Engineer: The target is an HTH deoR-type domain-containing protein from Eubacteriales: MPNLNYDVPQDVPQGKLDAQIVDMIRKDSKISTEKIAIELGVSSKTIKRHIKEMDNVSFVGRGFSGHWEITDDE

The starting antibody Fv, numbered sequentially along each chain, is: VH: QVQLVESGAEVKKPGSSVKVSCKASGGTSNSLSISWVRQAPGQGPEWMGGILTVLGTLKYAPKFQGRVTITADDFAGTVYMELSSLRSEDTAMYYCAKMMISDDLWVLLVWGKGTTVTVSS VL: QSVLTQPPSVSAAPGQKVTISCSGSSSNIGSYIVSWYQQLPGTAPKLLIYDNNKRFSGIPDRFSGSKSGTSATLGITGLQTGDEADYYCGTLDSSLNGKGVFGGGTKLTVL

Backbone model:
């Protein structure tokens, strides 16, 4: 891996990337992973991998006619 | 639709410091992903460093290590670059640019219009 | 002097095509994805090509990119006078802690 980061701030919340992905999906359930990637500054592959690991996020339907759904537990 | 606006042009004396701000607007998140790049007259661009707040990444180019400090305020949507111990060679156009980054990718998606820092006696 | 070498200038007539090379090494182009930027006179650079060969949003398909070994190439067809600009390649370089690097630039003249 390229060595772009030796000085990671220690106060970065764990799971901040995931929280931002969920927030963007809540604001626009039809958002593409490419747009999330551009907004957050990480690759689409990284965004897709993180979403795949989330238990509460799924894509319903196909292609441009589908949308994201988030399942919240109480 | 992200727009980046750097702070205004500055004239500085050798040995002083300059702090340039970069306000990001038009995005849909509070996260900041910014590289700083300078360009001396008649020269190509030169990467100085970058910050990615969603992953806590902060990196400086070796040439500027020890003289440059990059900080961010996610709430204000603003990134700052401070360059210390200024000398005439630091006279350049300074840009902020929104970056996308991974283990094998670094790309500057949107650039600010830049701001001039002039170092003269 | 940049570790990424570009020809200082290229030229071609309107409607023709041109290629701009970017030569590097295994510590940069050979290992990392290349992007291309256009800088019109008096303006900030703008992104043309990312991910070696993908056009950024709004970039016409007459701009193309490719990479082979330790070299990358920007192709421009259907040249217009508005394409006169400086062009830069950009990538990562692992030799000094993974820094970002740009080529020295190529001035395109449309004759």
């Amino acid at each position: 891996m390229p060595n772009l980061n030796y000085d990671v701030p220690q106060d970065v919340p764990q799971g901040k990337l995931d929280a931002q992905i969920v927030d963007m999906i809540r604001k626009d359930s039809k958002i593409s992973t490419e747009k999330i990637a551009i907004e957050l500054g990480v690759s689409s592959k990284t965004i897709k991998r993180h979403i795949k690991e989330m238990d509460n996020v799924s894509f319903v339907g196909r292609g441009f006619s589908g949308h994201w759904e988030i399942t919240d537990d109480e | 639709q992200v727009q980046l606006v750097e702070s205004g042009a500055e004239v500085k004396k050798p040995g002083s410091s300059v702090k340039v701000s970069c306000k990001a607007s038009g995005g849909t998140s509070n996260s900041l992903s910014i590289s700083w790049v300078r360009q001396a007259p008649g020269q190509g661009p030169e990467w100085m460093g970058g910050i990615l707040t969603v992953l806590g990444t902060l990196k400086y180019a070796p040439k500027f290590q020890g003289r440059v400090t990059i900080t961010a305020d996610d709430f204000a949507g603003t990134v700052y670059m401070e360059l210390s111990s200024l000398r005439s060679e630091d006279t350049a156009m300074y840009y902020c640019a929104k970056m996308m980054i991974s283990d094998d990718l670094w790309v500057l998606l949107v650039w600010g219009k830049g701001t001039t820092v002039t170092v003269s006696s | 002097q940049s570790v990424l070498t570009q020809p200082p200038s290229v030229s071609a007539a309107p409607g023709q095509k041109v290629t701009i090379s970017c030569s590097g090494s295994s510590s940069n182009i050979g290992s990392y994805i290349v992007s291309w930027y256009q800088q019109l006179p008096g303006t900030a650079p703008k992104l043309l090509i990312y991910d070696n060969n993908k056009r950024f949003s709004g970039i016409p398909d007459r701009f193309s990119g490719s990479k082979s070994g330790t070299s990358a190439t920007l192709g421009i067809t259907g040249l217009q006078t508005g394409d006169e600009a400086d062009y830069y390649c950009g990538t990562l370089d692992s030799s000094l802690n993974g820094k970002g690097v740009f080529g020295g630039g190529t001035k395109l003249t449309v004759l």

Analyst: All structures and binding outcomes here come from computer prediction rather than measurement.

Engineer: What does heavy S29→T/M99→N do?

Analyst: It is predicted to bind worse. Heavy S29 hydrogen-bonds to target E39 through backbone and side chain, while heavy M99 grazes target G41. The variant cannot be placed reliably, so its contacts offer no explanation.

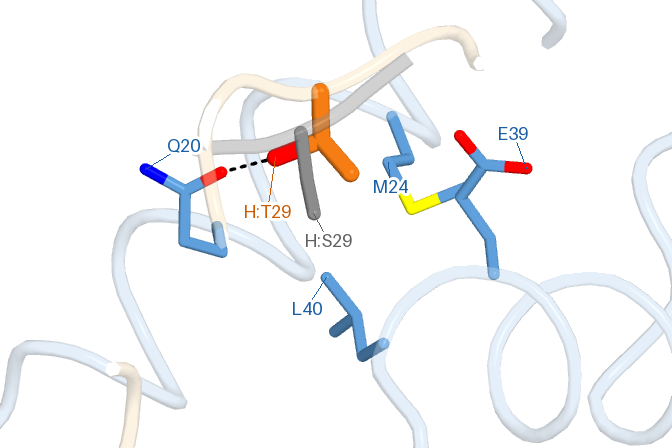
Heavy S29→T near target Q20, M24, E39 and L40, with the old side chain gray, the new orange and target residues blue. These views use one predicted model apiece and draw its polar contacts as dashes; only those that persist from model to model count as bonds in the text.

Engineer: And heavy D103→E, in CDR-H3?

Analyst: Predicted binding is essentially unchanged. The aspartate rests against target M1 and P2. The longer glutamate forms a salt bridge with target K45 and a backbone hydrogen bond to D7, but sits near D7's like charge. The binder also moves, losing contacts with target L4 and Y6. Gains and losses may cancel, and the starting design stays.

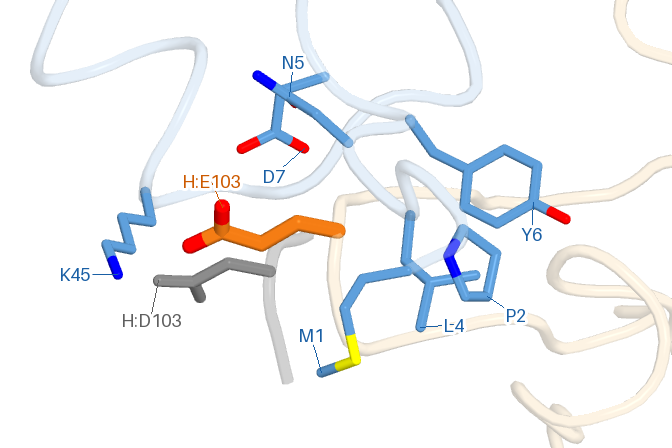
Heavy D103→E with target M1, P2, D7 and K45.

Engineer: What about heavy M99→N/L109→F?

Analyst: Predicted binding is reduced. Heavy L109 originally leans on target I38, and M99 skims G41. No trustworthy arrangement emerges after the swaps, so the cause stays open.

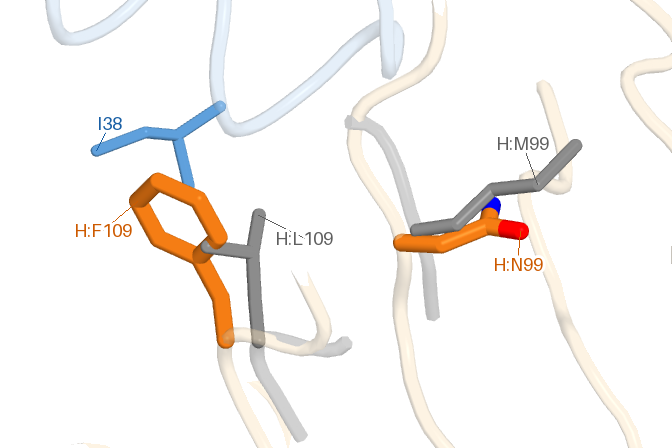
Heavy M99→N/L109→F with target I38.

Engineer: How does heavy L52→N fare, in CDR-H2?

Analyst: It is predicted to bind better and becomes the incumbent. Leucine merely lies against target G41, whereas asparagine hydrogen-bonds to the backbone of L40 and G41, where a helix gives way to a loop. Helix ends often expose unpaired backbone groups, which probably suits an amide. As the binder resettles, heavy I101 gains a backbone hydrogen bond with target S43, though some nonpolar contacts with K16, L17 and L4 go.

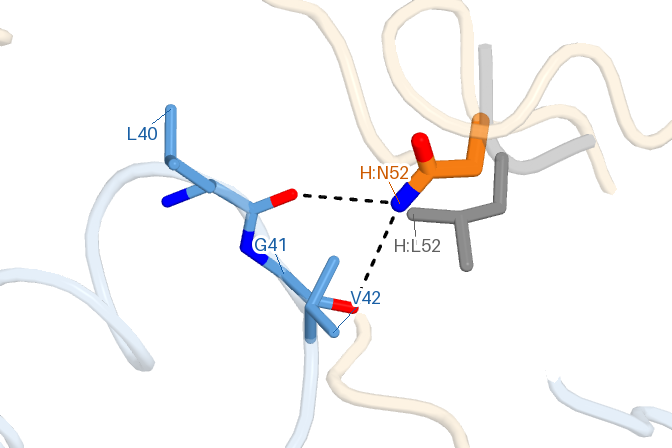
Heavy L52→N with target L40, G41 and V42.

Engineer: What comes of heavy N52→L/T57→I?

Analyst: Predicted binding is reduced. Heavy L52 returns to simple contact with target G41, giving up the hydrogen bonds. Heavy T57 lies against target P9, but in the shifted complex isoleucine only brushes M1. Losing the amide plausibly matters, although the second swap may contribute.

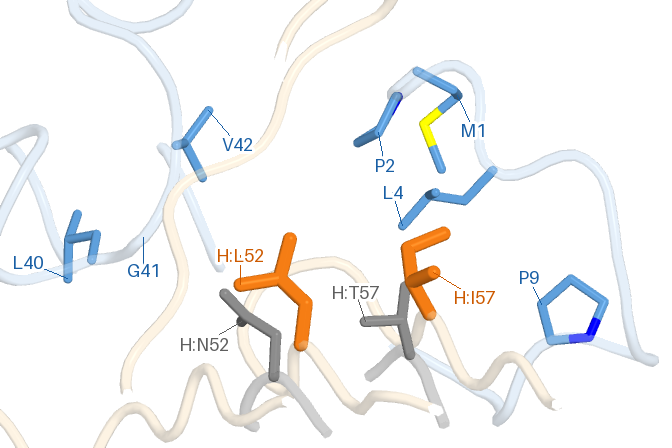
Heavy N52→L/T57→I with target M1, P9, L40 and G41.

Engineer: Suppose the step is heavy T53→L with light S94→R.

Analyst: That pair is predicted to bind worse. The backbone hydrogen bond from heavy 53 to target K16 fades to a faint contact, and heavy S29 loses its hold on E39. Light 94 makes no lasting contact before or after. The visible damage is in the heavy chain, but neither swap is isolated.

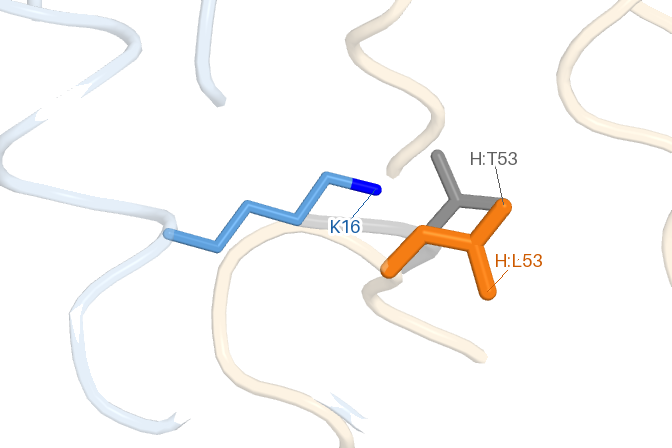
Heavy T53→L with target K16.

Engineer: And heavy S29→Y/W106→T?

Analyst: Predicted binding is reduced. Tyrosine gives up serine's hydrogen bonds to target E39 and scarcely reaches K27, perhaps being too bulky. Threonine loses tryptophan's contact with target Y6, although heavy L58 meets that ring as the binder moves. Either loss could matter.

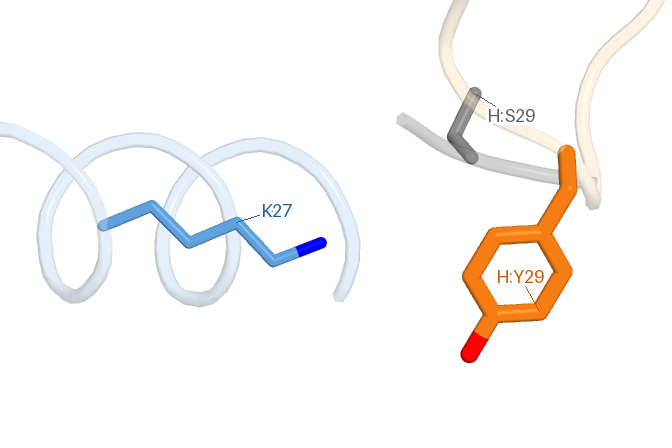
Heavy S29→Y near target K27, with the old binder overlaid on the new pose.

Engineer: What happens with heavy T28→I, in CDR-H1?

Analyst: Predicted binding stays about the same, so the incumbent stands. The hydrogen bond to target E39 survives because it uses the binder's backbone. Isoleucine adds packing against target M24 and E39, with no evident benefit.

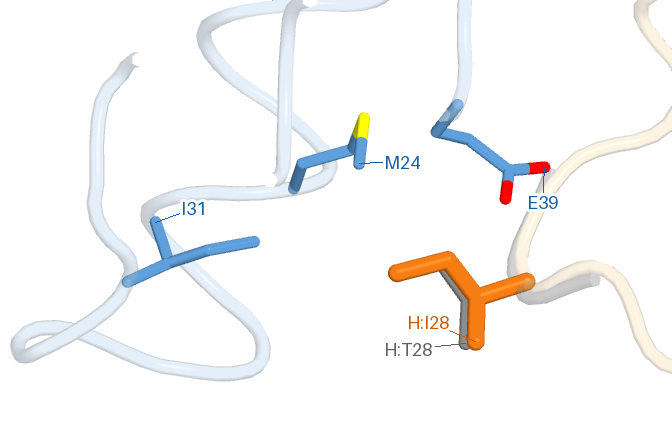
Heavy T28→I with target M24, I31 and E39.

Engineer: How about heavy S31→Q/I101→M?

Analyst: This design is predicted to bind worse. Serine only skirts target E39 and L40, while glutamine settles against Q20 and L40. At heavy 101, methionine keeps the backbone bond with target G41 but loses that with S43, along with the Y6 contact. Heavy S29 trades a hydrogen bond with target E39 for one with Q20, and heavy D74 loses its salt bridge to K16. The new contacts apparently cannot compensate.

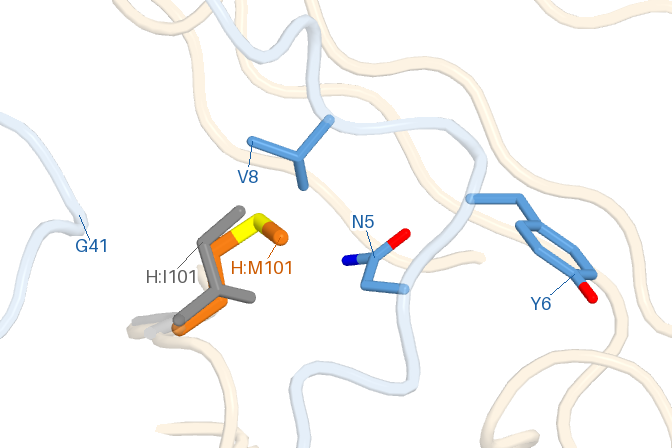
Heavy I101→M with target Y6, V8 and G41.

Engineer: What does heavy G27→D/S31→P give?

Analyst: Predicted binding is reduced. Proline fits against target Q20 and L40 more closely than serine, but aspartate puts a negative charge beside E39, which glycine only grazes. Heavy T28 and S29 lose their hydrogen bonds to E39. Charge repulsion or a proline-constrained loop could be responsible.

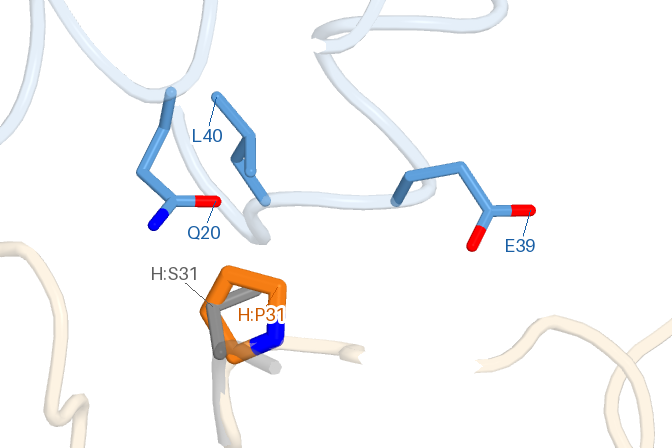
Heavy S31→P with target Q20, E39 and L40.

Engineer: And heavy T57→I/M100→F?

Analyst: It is predicted to bind far worse. In the incumbent, heavy T57 touches target P9, and heavy M100 nestles among A37, I38, G41, V42 and S43. A rigid ring may not fit where flexible methionine does, but the variant has no dependable placement, and the swaps cannot be separated.

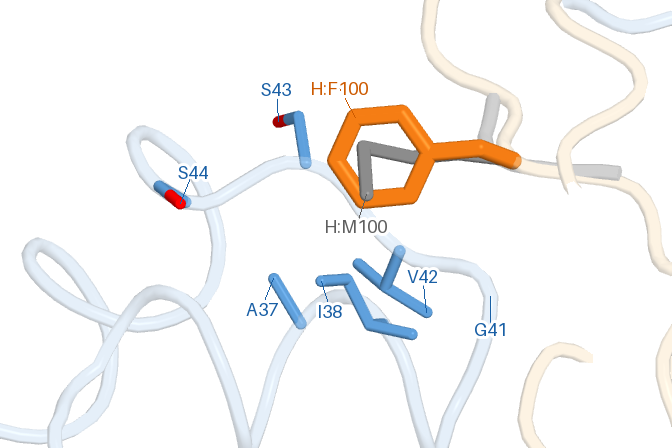
Heavy M100→F with target A37, I38, G41, V42 and S43.

Engineer: What follows from heavy M99→H/I101→W?

Analyst: Predicted binding is greatly reduced. Both positions lose contact with target Y6. Histidine only skims G41, and tryptophan retains the backbone bond with G41 but not S43. The binder shifts, separating heavy M100 from target S43 and breaking heavy T53's bond to K16. The rings may crowd this stretch of CDR-H3.

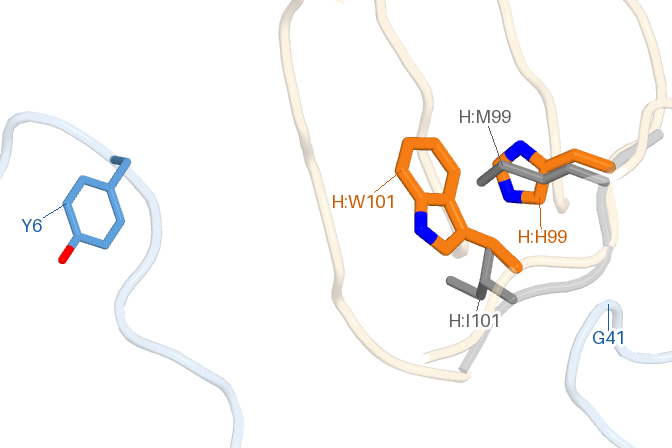
Heavy M99→H/I101→W with target Y6 and G41.

Engineer: Where does heavy S29→T/G56→D lead?

Analyst: Predicted binding is improved, making this the incumbent. Threonine preserves serine's hydrogen bonds to target E39 and, with its extra methyl, also contacts M24. Heavy 56 goes from no steady contact to a salt bridge with target K16, while heavy D74 loses its own and heavy L55 leaves target V12. Either swap could supply the gain. Threonine's fit here suggests M99→N was the trouble in the first step, though the backgrounds differ.

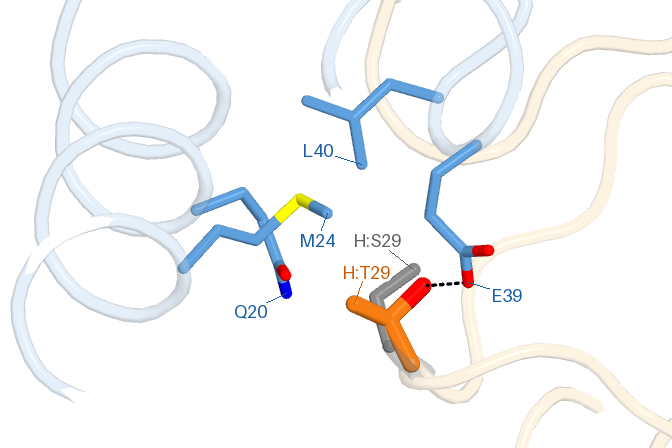
Heavy S29→T with target Q20, M24, E39 and L40.

Engineer: What about heavy L58→V?

Analyst: It is predicted to bind worse. Neither side chain steadily touches the target, and neighboring heavy T57 gains contact with target P9. The contacts do not explain this result.

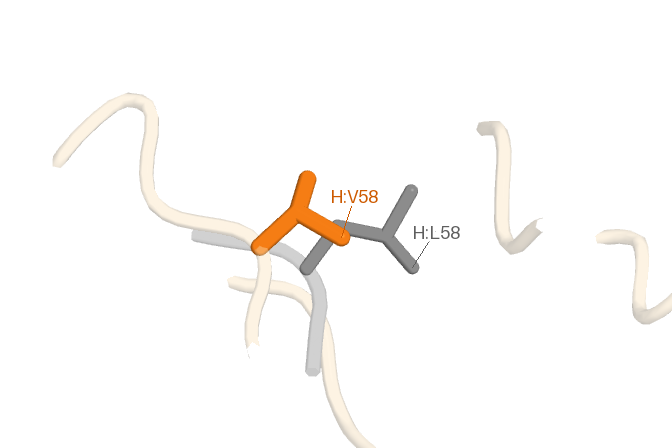
Heavy L58→V, with no target residue close enough to draw.

Engineer: And heavy T28→I/M99→N?

Analyst: Predicted binding is sharply reduced. Isoleucine lies against target M24 and E39, but the backbone bond at heavy 28 disappears, as does heavy T29's whole grip on E39. Heavy 99 remains marginal to target G41. Since T28→I alone was neutral earlier, suspicion falls on M99→N, possibly acting through loop shape.

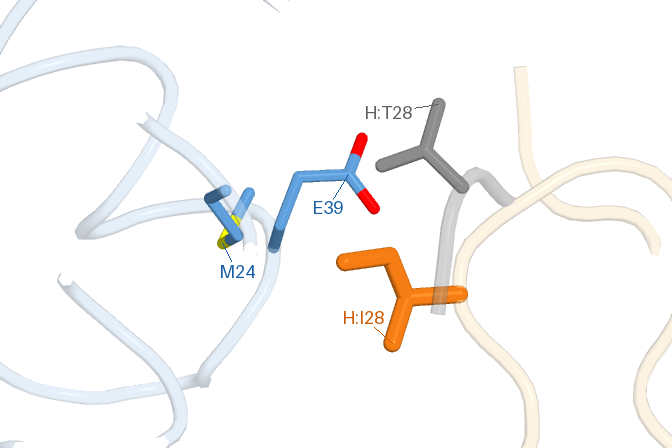
Heavy T28→I with target M24 and E39.

Engineer: How does heavy T28→I/S33→A turn out?

Analyst: This pair is predicted to bind worse. Isoleucine keeps the backbone bond to target E39 and adds packing with M24, K35 and E39. Alanine, like serine, just brushes target L40 and G41. The lost hydroxyl may matter, but the contacts show no clear cause.

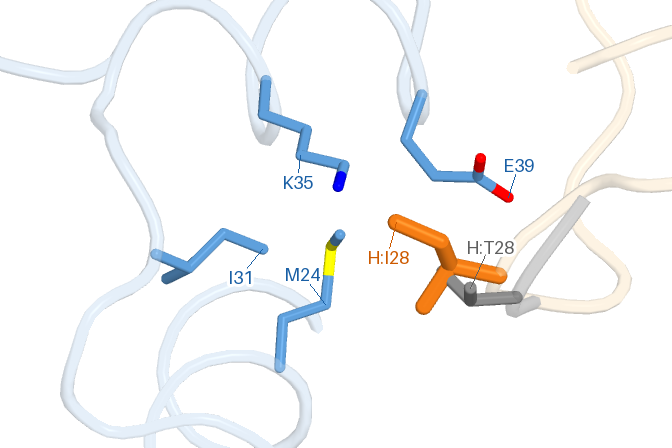
Heavy T28→I with target M24, K35 and E39.

Engineer: Which design is best overall?

Analyst: The one carrying heavy S29→T/L52→N/G56→D. It is predicted to bind far better than the start, with moderate confidence in its interface: VH: QVQLVESGAEVKKPGSSVKVSCKASGGTTNSLSISWVRQAPGQGPEWMGGINTVLDTLKYAPKFQGRVTITADDFAGTVYMELSSLRSEDTAMYYCAKMMISDDLWVLLVWGKGTTVTVSS VL: QSVLTQPPSVSAAPGQKVTISCSGSSSNIGSYIVSWYQQLPGTAPKLLIYDNNKRFSGIPDRFSGSKSGTSATLGITGLQTGDEADYYCGTLDSSLNGKGVFGGGTKLTVL

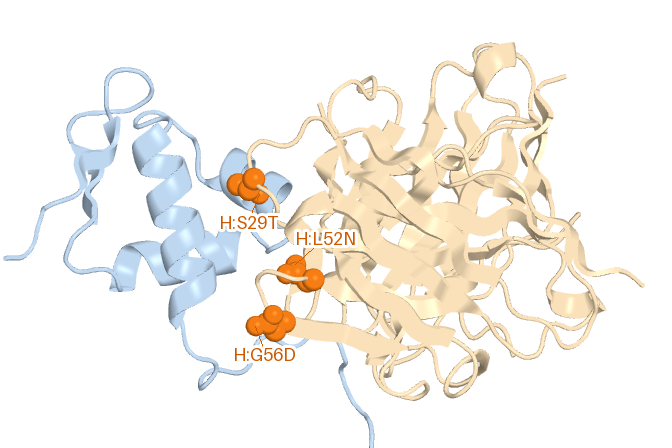
The final complex, target pale blue and binder pale orange, with changed side chains as orange spheres.

Engineer: So what does this target want from a binder?

Analyst: The predictions favor gripping the helix end and loop from target A37 to S43. Heavy T28 and T29 hydrogen-bond to E39, with a small hydroxyl-bearing side chain suiting position 29. An amide at heavy 52 bonds to the backbone of L40 and G41, the only gain traced to a single swap, and heavy K98 bonds to that of I38 and E39. Flexible heavy M100 covers this surface, while I101 pairs backbones with G41 and S43. On the neighboring helix, target K16 accepts an acid at heavy 56, and L17 meets nonpolar heavy V54 and L55.

The predictions disfavor shortening heavy L58. With less certainty, because these swaps come in pairs, they argue against replacing heavy M99 or I101, putting aromatic rings at heavy 29 or 100, and placing an acid beside target E39. They favor preserving the hydrogen bonds around E39 to S43 over simply adding nonpolar contact.